# A nanobody against the helical face of a homing endonuclease

A leucine projects from the first helix of the target, a homing endonuclease from metagenomes, and the starting nanobody gathers methionine, phenylalanine, isoleucine and serine around it. The site continues along that helix and across to a second one. All structures and effects described here come from computation, not from experiment.

Target: MERNLETKIVKAALKEAGINCRVGHGKGTSWGWLYVFIDRSTDHDTVLSIVQGVTGRHGNYDGRINIFKDLD

Starting binder: EVQLQASGGGLVQAGGSLRLSCAASGRTSGILMVAWFRQAPGKEREFVTAIIWKDGSTSYTDSVKGRFTISRDNAKNTVYLEMNSLKPEDTAVYYCATLALERNSVTGKPFAEQYWGQGTQVTVSS

Backbone model:
Amino acid sequence: MERNLETKIVKAALKEAGINCRVGHGKGTSWGWLYVFIDRSTDHDTVLSIVQGVTGRHGNYDGRINIFKDLD
Amino acid sequence: EVQLQASGGGLVQAGGSLRLSCAASGRTSGILMVAWFRQAPGKEREFVTAIIWKDGSTSYTDSVKGRFTISRDNAKNTVYLEMNSLKPEDTAVYYCATLALERNSVTGKPFAEQYWGQGTQVTVSS
């Protein structure tokens, strides 16, 4: 999936789920990583499940998803 | 759940044009994106193009940029693929697919689900 499309679809999915977020991709040595920033009150595993379903990434290994609870 | 109906495939000479349609029905309120994929004989299915449902943003694989156009009719829950300047390399079965946000009926937790239409054959003769 193209990086710009992936960012947009993840944002759209989280917004539809009512989740406040910021989404981006890594640079340099982390170019393969997807970064998701959410509010501290948002459930990490719910966000992970949505992002995995949308992107097909696995999160821990070859999919490389990183979720941070520091948006607010 | 979402049902998808793809249509518009056929046989066309190189340089010609076709228009594919993908009609969505069922619980369409959760649709996030509609995409076209294609699979040529002996090859793996590949991404062709997609449109984000709410903002209309598009993405194209490099081999079709400038030749193919994806669009949506907001009133009809229908996505179109206009294919111009067709090449023999475009010969494949074309599939439409959607990503939709669903909720688990027991827990209420959201998750993303994929839905696929049946394929439509596009054959480009030289």

Numbering is sequential along each chain and follows no antibody scheme. Every replacement is in the binder, and each mutant is made from and compared with the running best, which changes only where stated.

## Side chains of CDR2 and CDR3

S57 in CDR2 rests against target K8. Does S57->T make the binder less effective?

Prediction: No, about equally effective. Threonine keeps the K8 contact, and its extra methyl seems to add little.

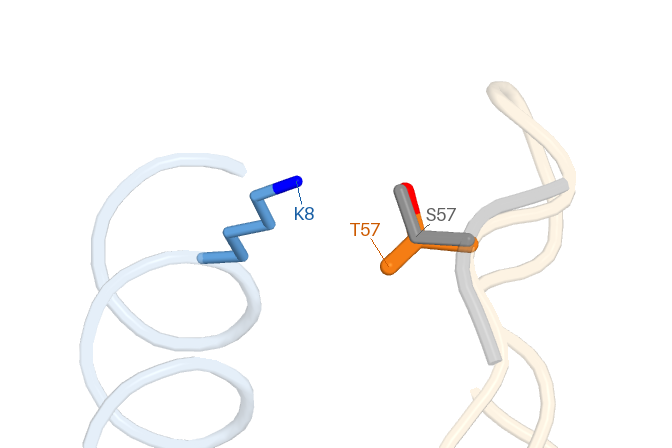
S57->T beside target K8, with the old side chain gray, the new one orange and the target blue. Each close-up shows one of several predicted models, with close polar atoms joined by dashes; the text counts only contacts that most of the models share.

F111 in CDR3 only grazes target S49 and I50. How does F111->Q compare with the running best?

Prediction: It matches it closely. Glutamine finds no steady partner, and binder I52 loses target L5. The ring apparently contributes little in this design.

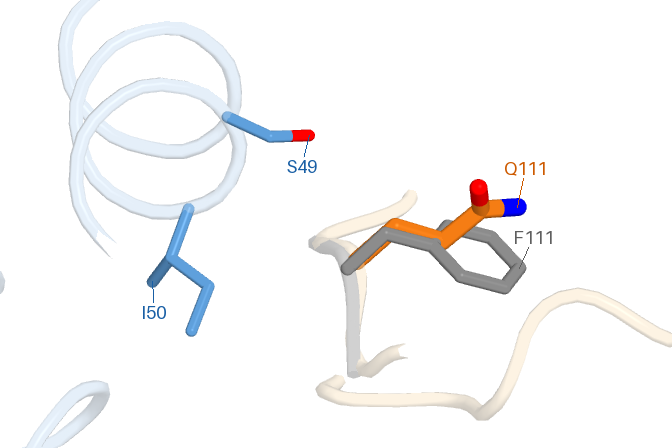
F111->Q near target S49 and I50.

I52 in CDR2 lies against target L5, K8 and I9. Does I52->L leave binding unchanged?

Prediction: Yes, essentially unchanged. Leucine loses I9 but keeps L5 and K8, so a hydrophobic side chain of the same size seems to serve as well.

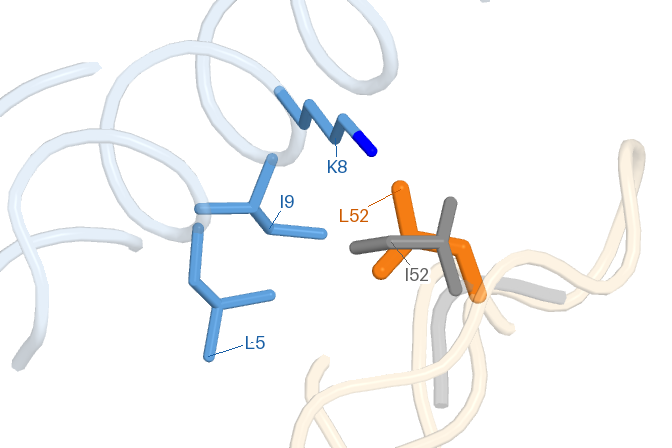
I52->L with target L5, K8 and I9.

L101 in CDR3 touches target E16 and A17. Which way does binding move with L101->K?

Prediction: It stays about level. However, the binder adopts a different pose, with lysine touching target D70 and hydrogen bonding to the backbone of D70 and D72. The tie therefore does not show that a charge suits the original site.

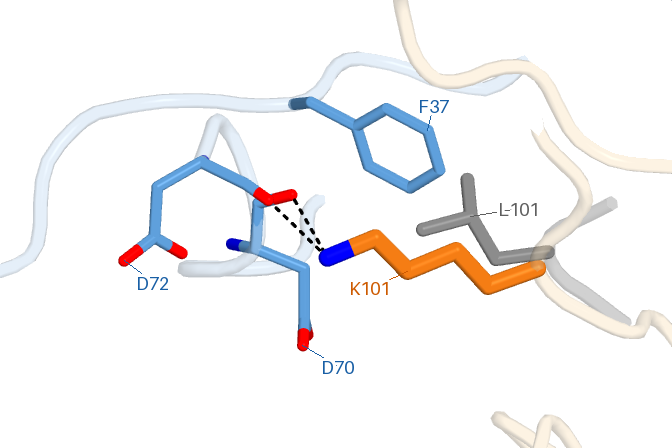
L101->K with target F37, D70 and D72, the old binder superimposed on the new pose.

## CDR1 on the first helix, CDR3 on the second

L32 in CDR1 sits against target A13 and E16. Tighter or looser binding after L32->Y?

Prediction: Far looser. The mutant cannot be placed reliably on the target, so its contacts are unknown. Tyrosine may be too bulky to lie so close to the helix.

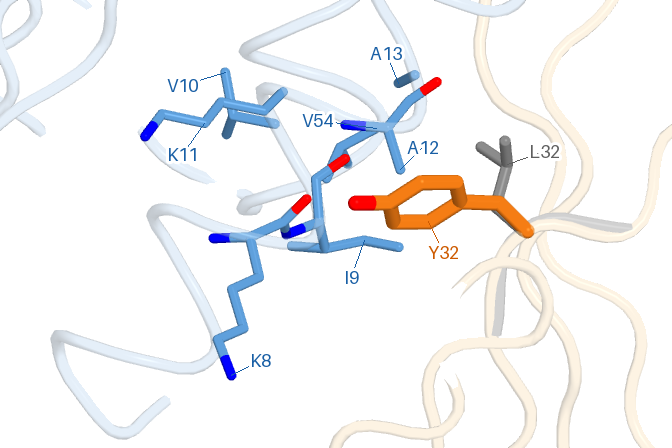
L32->Y laid onto the earlier design's pose, with target K8 through A13 and V54.

A112 in CDR3 touches target G53 and V54. Will the target be bound less tightly after A112->G?

Prediction: No, more tightly, and this mutant becomes the running best. Glycine trades those contacts for a hydrogen bond between its backbone and that of target S49. Binder F111 now settles on S49, while binder I52 loses target K8. Removing the methyl probably lets the loop approach the helix more closely.

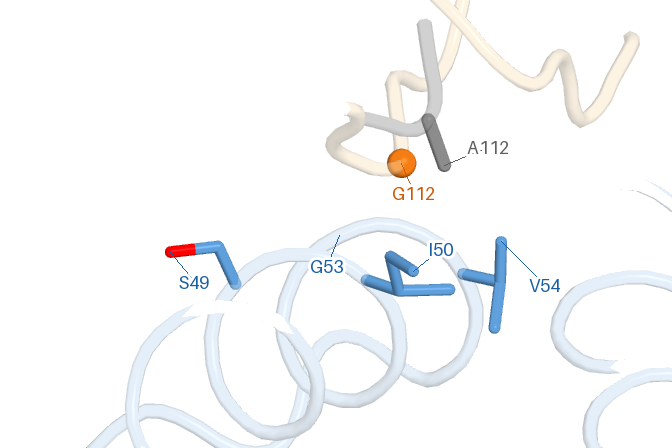
A112->G with target S49, I50, G53 and V54.

Back in CDR1, L32 covers target A13 and E16. Does L32->S make the binder less effective?

Prediction: Yes, much less effective, and no reliable pose emerges. Serine probably leaves too little nonpolar surface against the helix. Taken with tyrosine, this suggests that both leucine's size and its hydrophobicity matter.

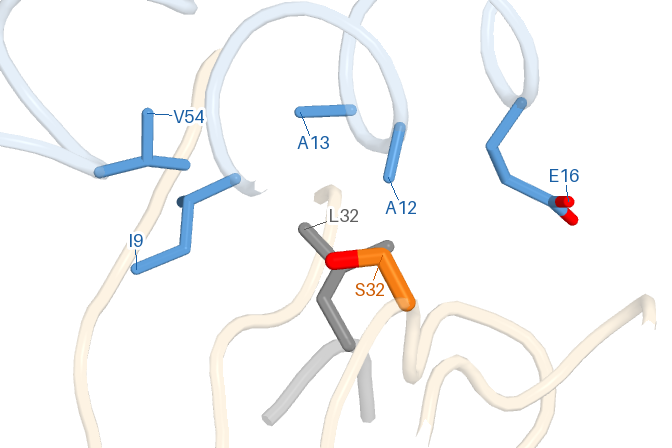
L32->S with target I9, A12, A13, E16 and V54.

With G112 beside it, binder F111 rests on target S49. How does F111->Q compare with the running best now?

Prediction: It falls short. Glutamine still reaches S49, but a flexible polar chain probably covers it less well than a ring. A replacement that was neutral earlier can become costly once its neighbour changes.

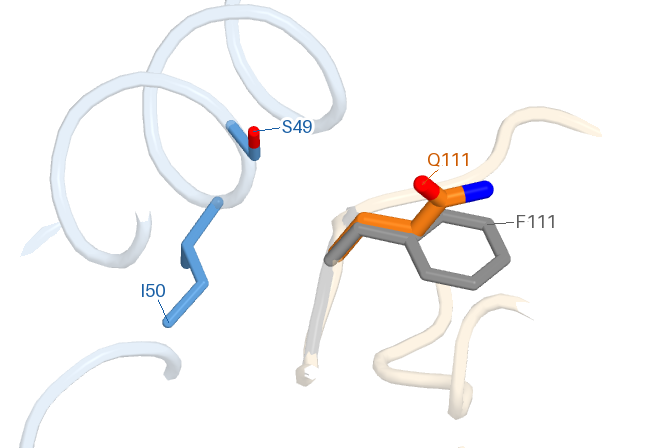
F111->Q beside target S49 and I50.

## Around target L5, A17 and S49

A50 in CDR2 just brushes target L5. Does A50->V leave binding unchanged?

Prediction: No, binding drops sharply. Valine presses on L5, but binder M33 and S59 both lose their hold on it. The added bulk seems to wedge the leucine away from its other partners.

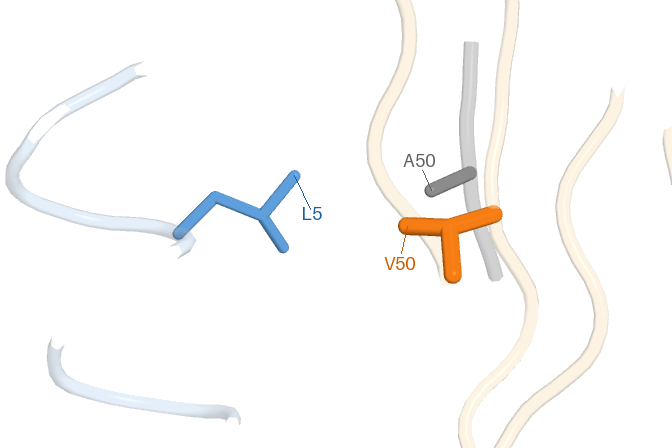
A50->V beside target L5.

S59 in CDR2 hydrogen bonds to target E2 and touches L5. In which direction does binding move with S59->L?

Prediction: Downward. Leucine contacts target L5 and K8 but has no hydroxyl to offer E2. The extra packing apparently fails to repay that loss.

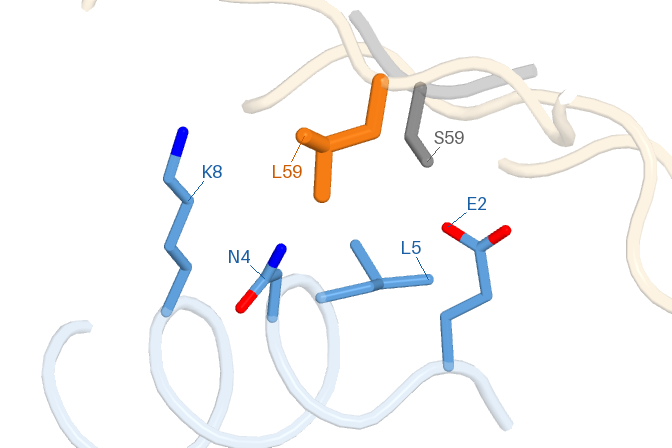
S59->L with target E2, N4, L5 and K8.

In the running best, L101 of CDR3 spans both helices, touching target E16, A17 and I50. Tighter or looser after L101->F?

Prediction: Much looser. Phenylalanine meets the same residues, but binder L32 loses target E16. The larger, rigid ring may disturb the neighbouring CDR1 contact.

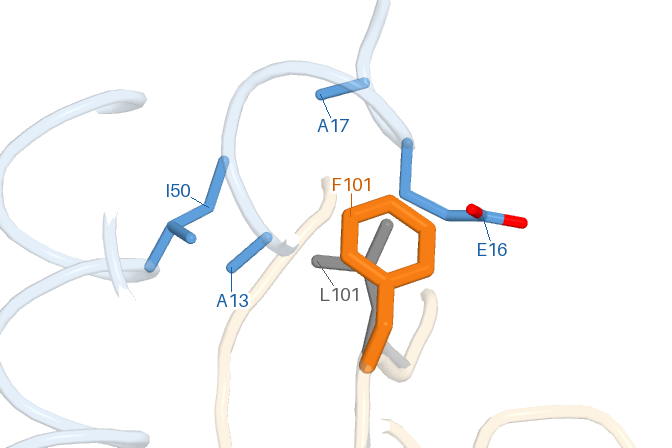
L101->F with target A13, E16, A17 and I50.

Binder S59 has its hydrogen bond to target E2 and its contact with L5. Will the target be held less tightly after S59->V?

Prediction: Yes, less tightly. Valine keeps L5, and binder A50 now meets it too, but the bond to E2 is gone. Both nonpolar replacements suggest that a small polar residue suits this spot.

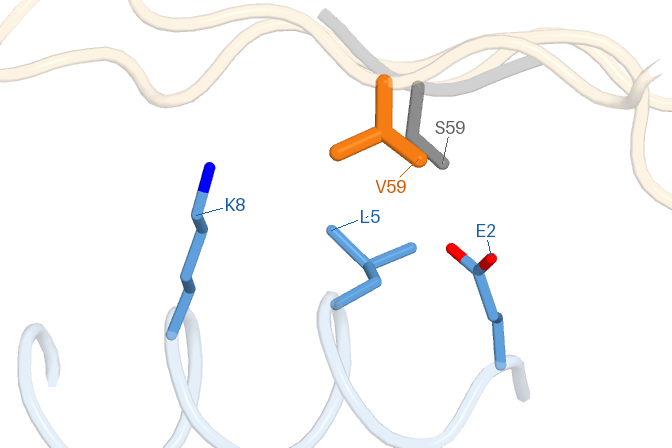
S59->V with target E2, L5 and K8.

The ring of binder F111 lies on target S49. Does F111->Y render the binder less effective?

Prediction: No, about as effective. Tyrosine keeps the S49 contact. Set beside glutamine, it suggests that the ring is what counts and that an added hydroxyl is tolerated.

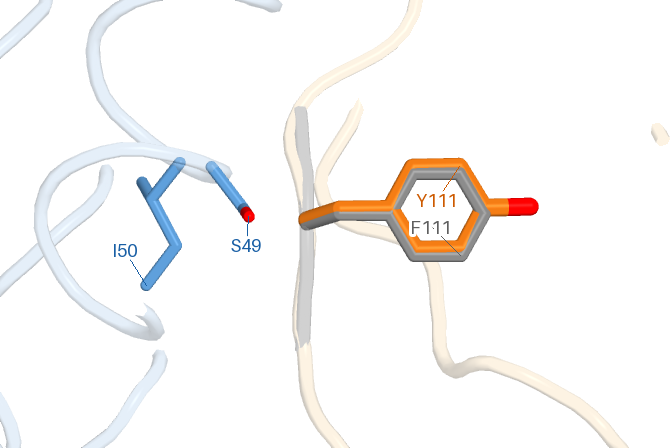
F111->Y near target S49 and I50.

Binder L101 nestles against target E16, A17 and I50. How does the affinity of L101->V compare with that of the running best?

Prediction: The two are closely matched. Valine keeps E16 and gains target A13 while giving up A17 and I50. The position seems to accept a smaller aliphatic group more readily than a ring.

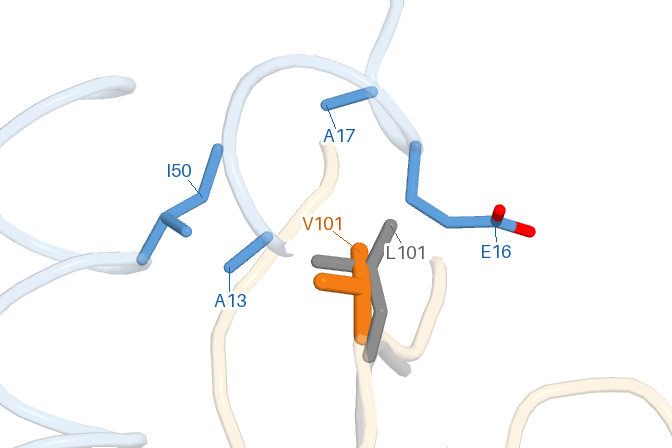
L101->V with target A13, E16, A17 and I50.

## CDR3 near target G53 and V54

L99 in CDR3 contacts target I9 and V54, where the helices run side by side. Does L99->D leave binding unchanged?

Prediction: No, binding falls steeply. The pose shifts, with aspartate touching target W31 and W33 and hydrogen bonding to Y35, and binder S59 loses target L5. Burying a negative charge between I9 and V54 is probably too costly.

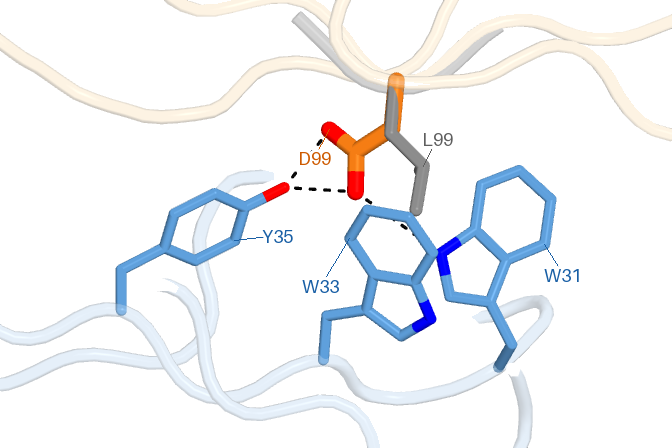
L99->D with target W31, W33 and Y35, the old binder superimposed on the new pose.

Start again from binder L99, against target I9 and V54. Which way does binding move with L99->S?

Prediction: Upward, and S99 joins G112 in the running best. Serine keeps both contacts and hydrogen bonds to the backbone of V54. Binder Q114 also gains a hydrogen bond to that backbone, and binder A50 meets target L5. Backbone carbonyls near the end of a helix often lack partners, which may explain why a small neutral hydroxyl suits a place where aspartate does not.

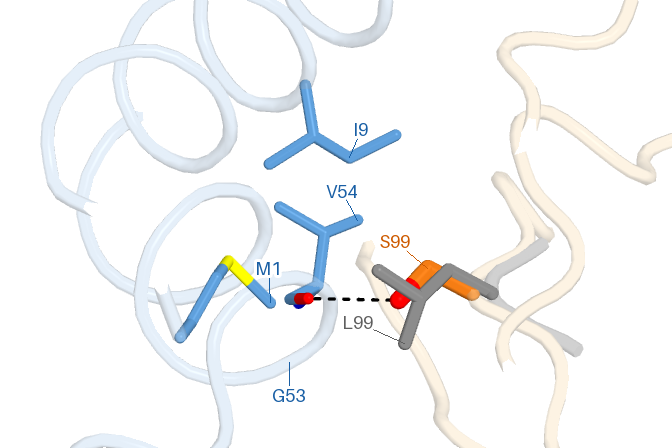
L99->S with target M1, I9, G53 and V54.

E113 in CDR3 only skims target G53 and V54. Tighter or looser binding after E113->N?

Prediction: Neither, really. Asparagine stays just as peripheral, which is probably why removing the charge matters little.

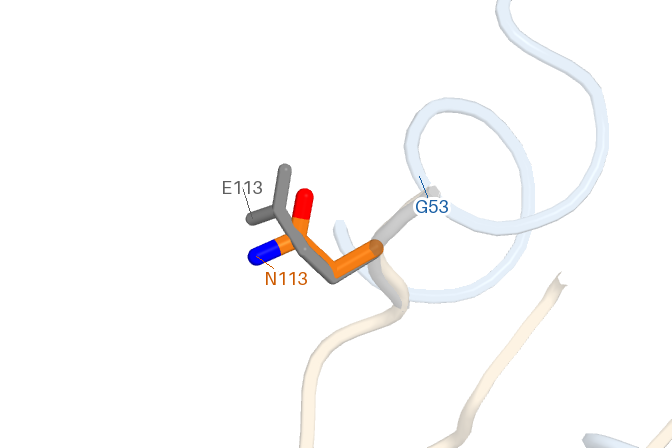
E113->N near target G53.

Binder E113 remains at the fringe of target G53 and V54. Will the target be bound less tightly after the charge reversal E113->K?

Prediction: No, about equally tightly. Lysine also makes only glancing contact, so the target appears indifferent to charge here.

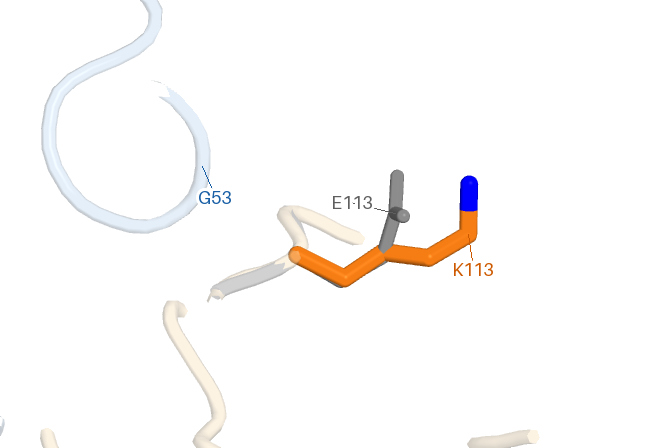
E113->K near target G53.

Binder G112 shares a backbone hydrogen bond with target S49. Does G112->F make the binder less effective?

Prediction: Yes, far less effective. The ring reaches target A13, I50 and V54, but the hydrogen bond disappears. Binder L32 trades target E16 for A12 and V54, binder I52 regains target K8, and binder M33 and F47 lose target L5. The bulk probably levers the binder out of its fit.

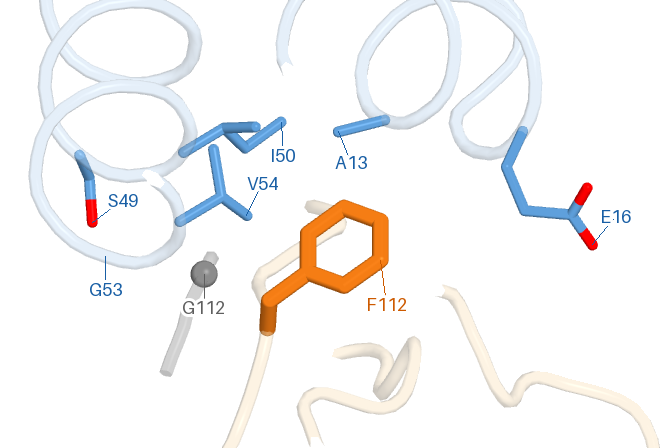
G112->F with target A13, E16, S49, I50, G53 and V54.

## The whole interface

The best design overall carries A112->G and L99->S. It is predicted to bind far better than the starting nanobody, and its interface is modelled with confidence.

Final binder: EVQLQASGGGLVQAGGSLRLSCAASGRTSGILMVAWFRQAPGKEREFVTAIIWKDGSTSYTDSVKGRFTISRDNAKNTVYLEMNSLKPEDTAVYYCATSALERNSVTGKPFGEQYWGQGTQVTVSS

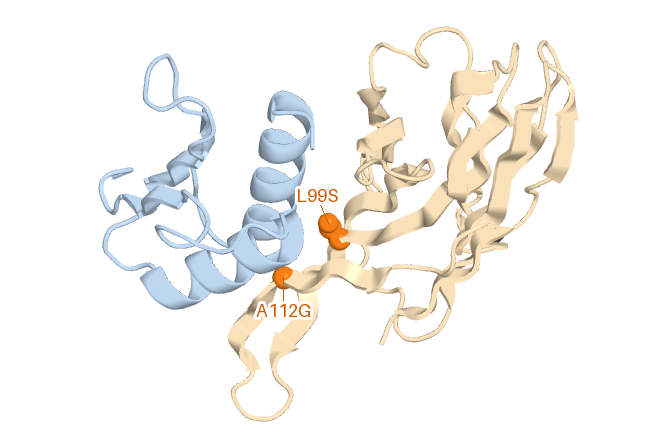
The final complex, with the target pale blue, the binder pale orange and the replacements A112->G and L99->S as orange spheres.

The predictions favor small CDR3 residues that allow hydrogen bonds to the backbone of the target's second helix: glycine at binder position 112 for target S49, and serine at 99, joined by Q114, for target V54. With G112 present, position 111 prefers an aromatic ring, while 113 accepts either charge or none.

Along the first helix, they favor leucine at binder position 32, leucine or valine at 101, and isoleucine or leucine at 52. Near target L5, they favor alanine at 50 and serine at 59, although the serine's bond to target E2 is absent from the final model. Binder M33, F47 and P110 also supply packing, and K54 forms a salt bridge with target E16, but no mutant tests them.

The predictions argue against added bulk at binder positions 32, 50, 101 and 112, serine at 32, larger nonpolar side chains at 59, and a negative charge at 99.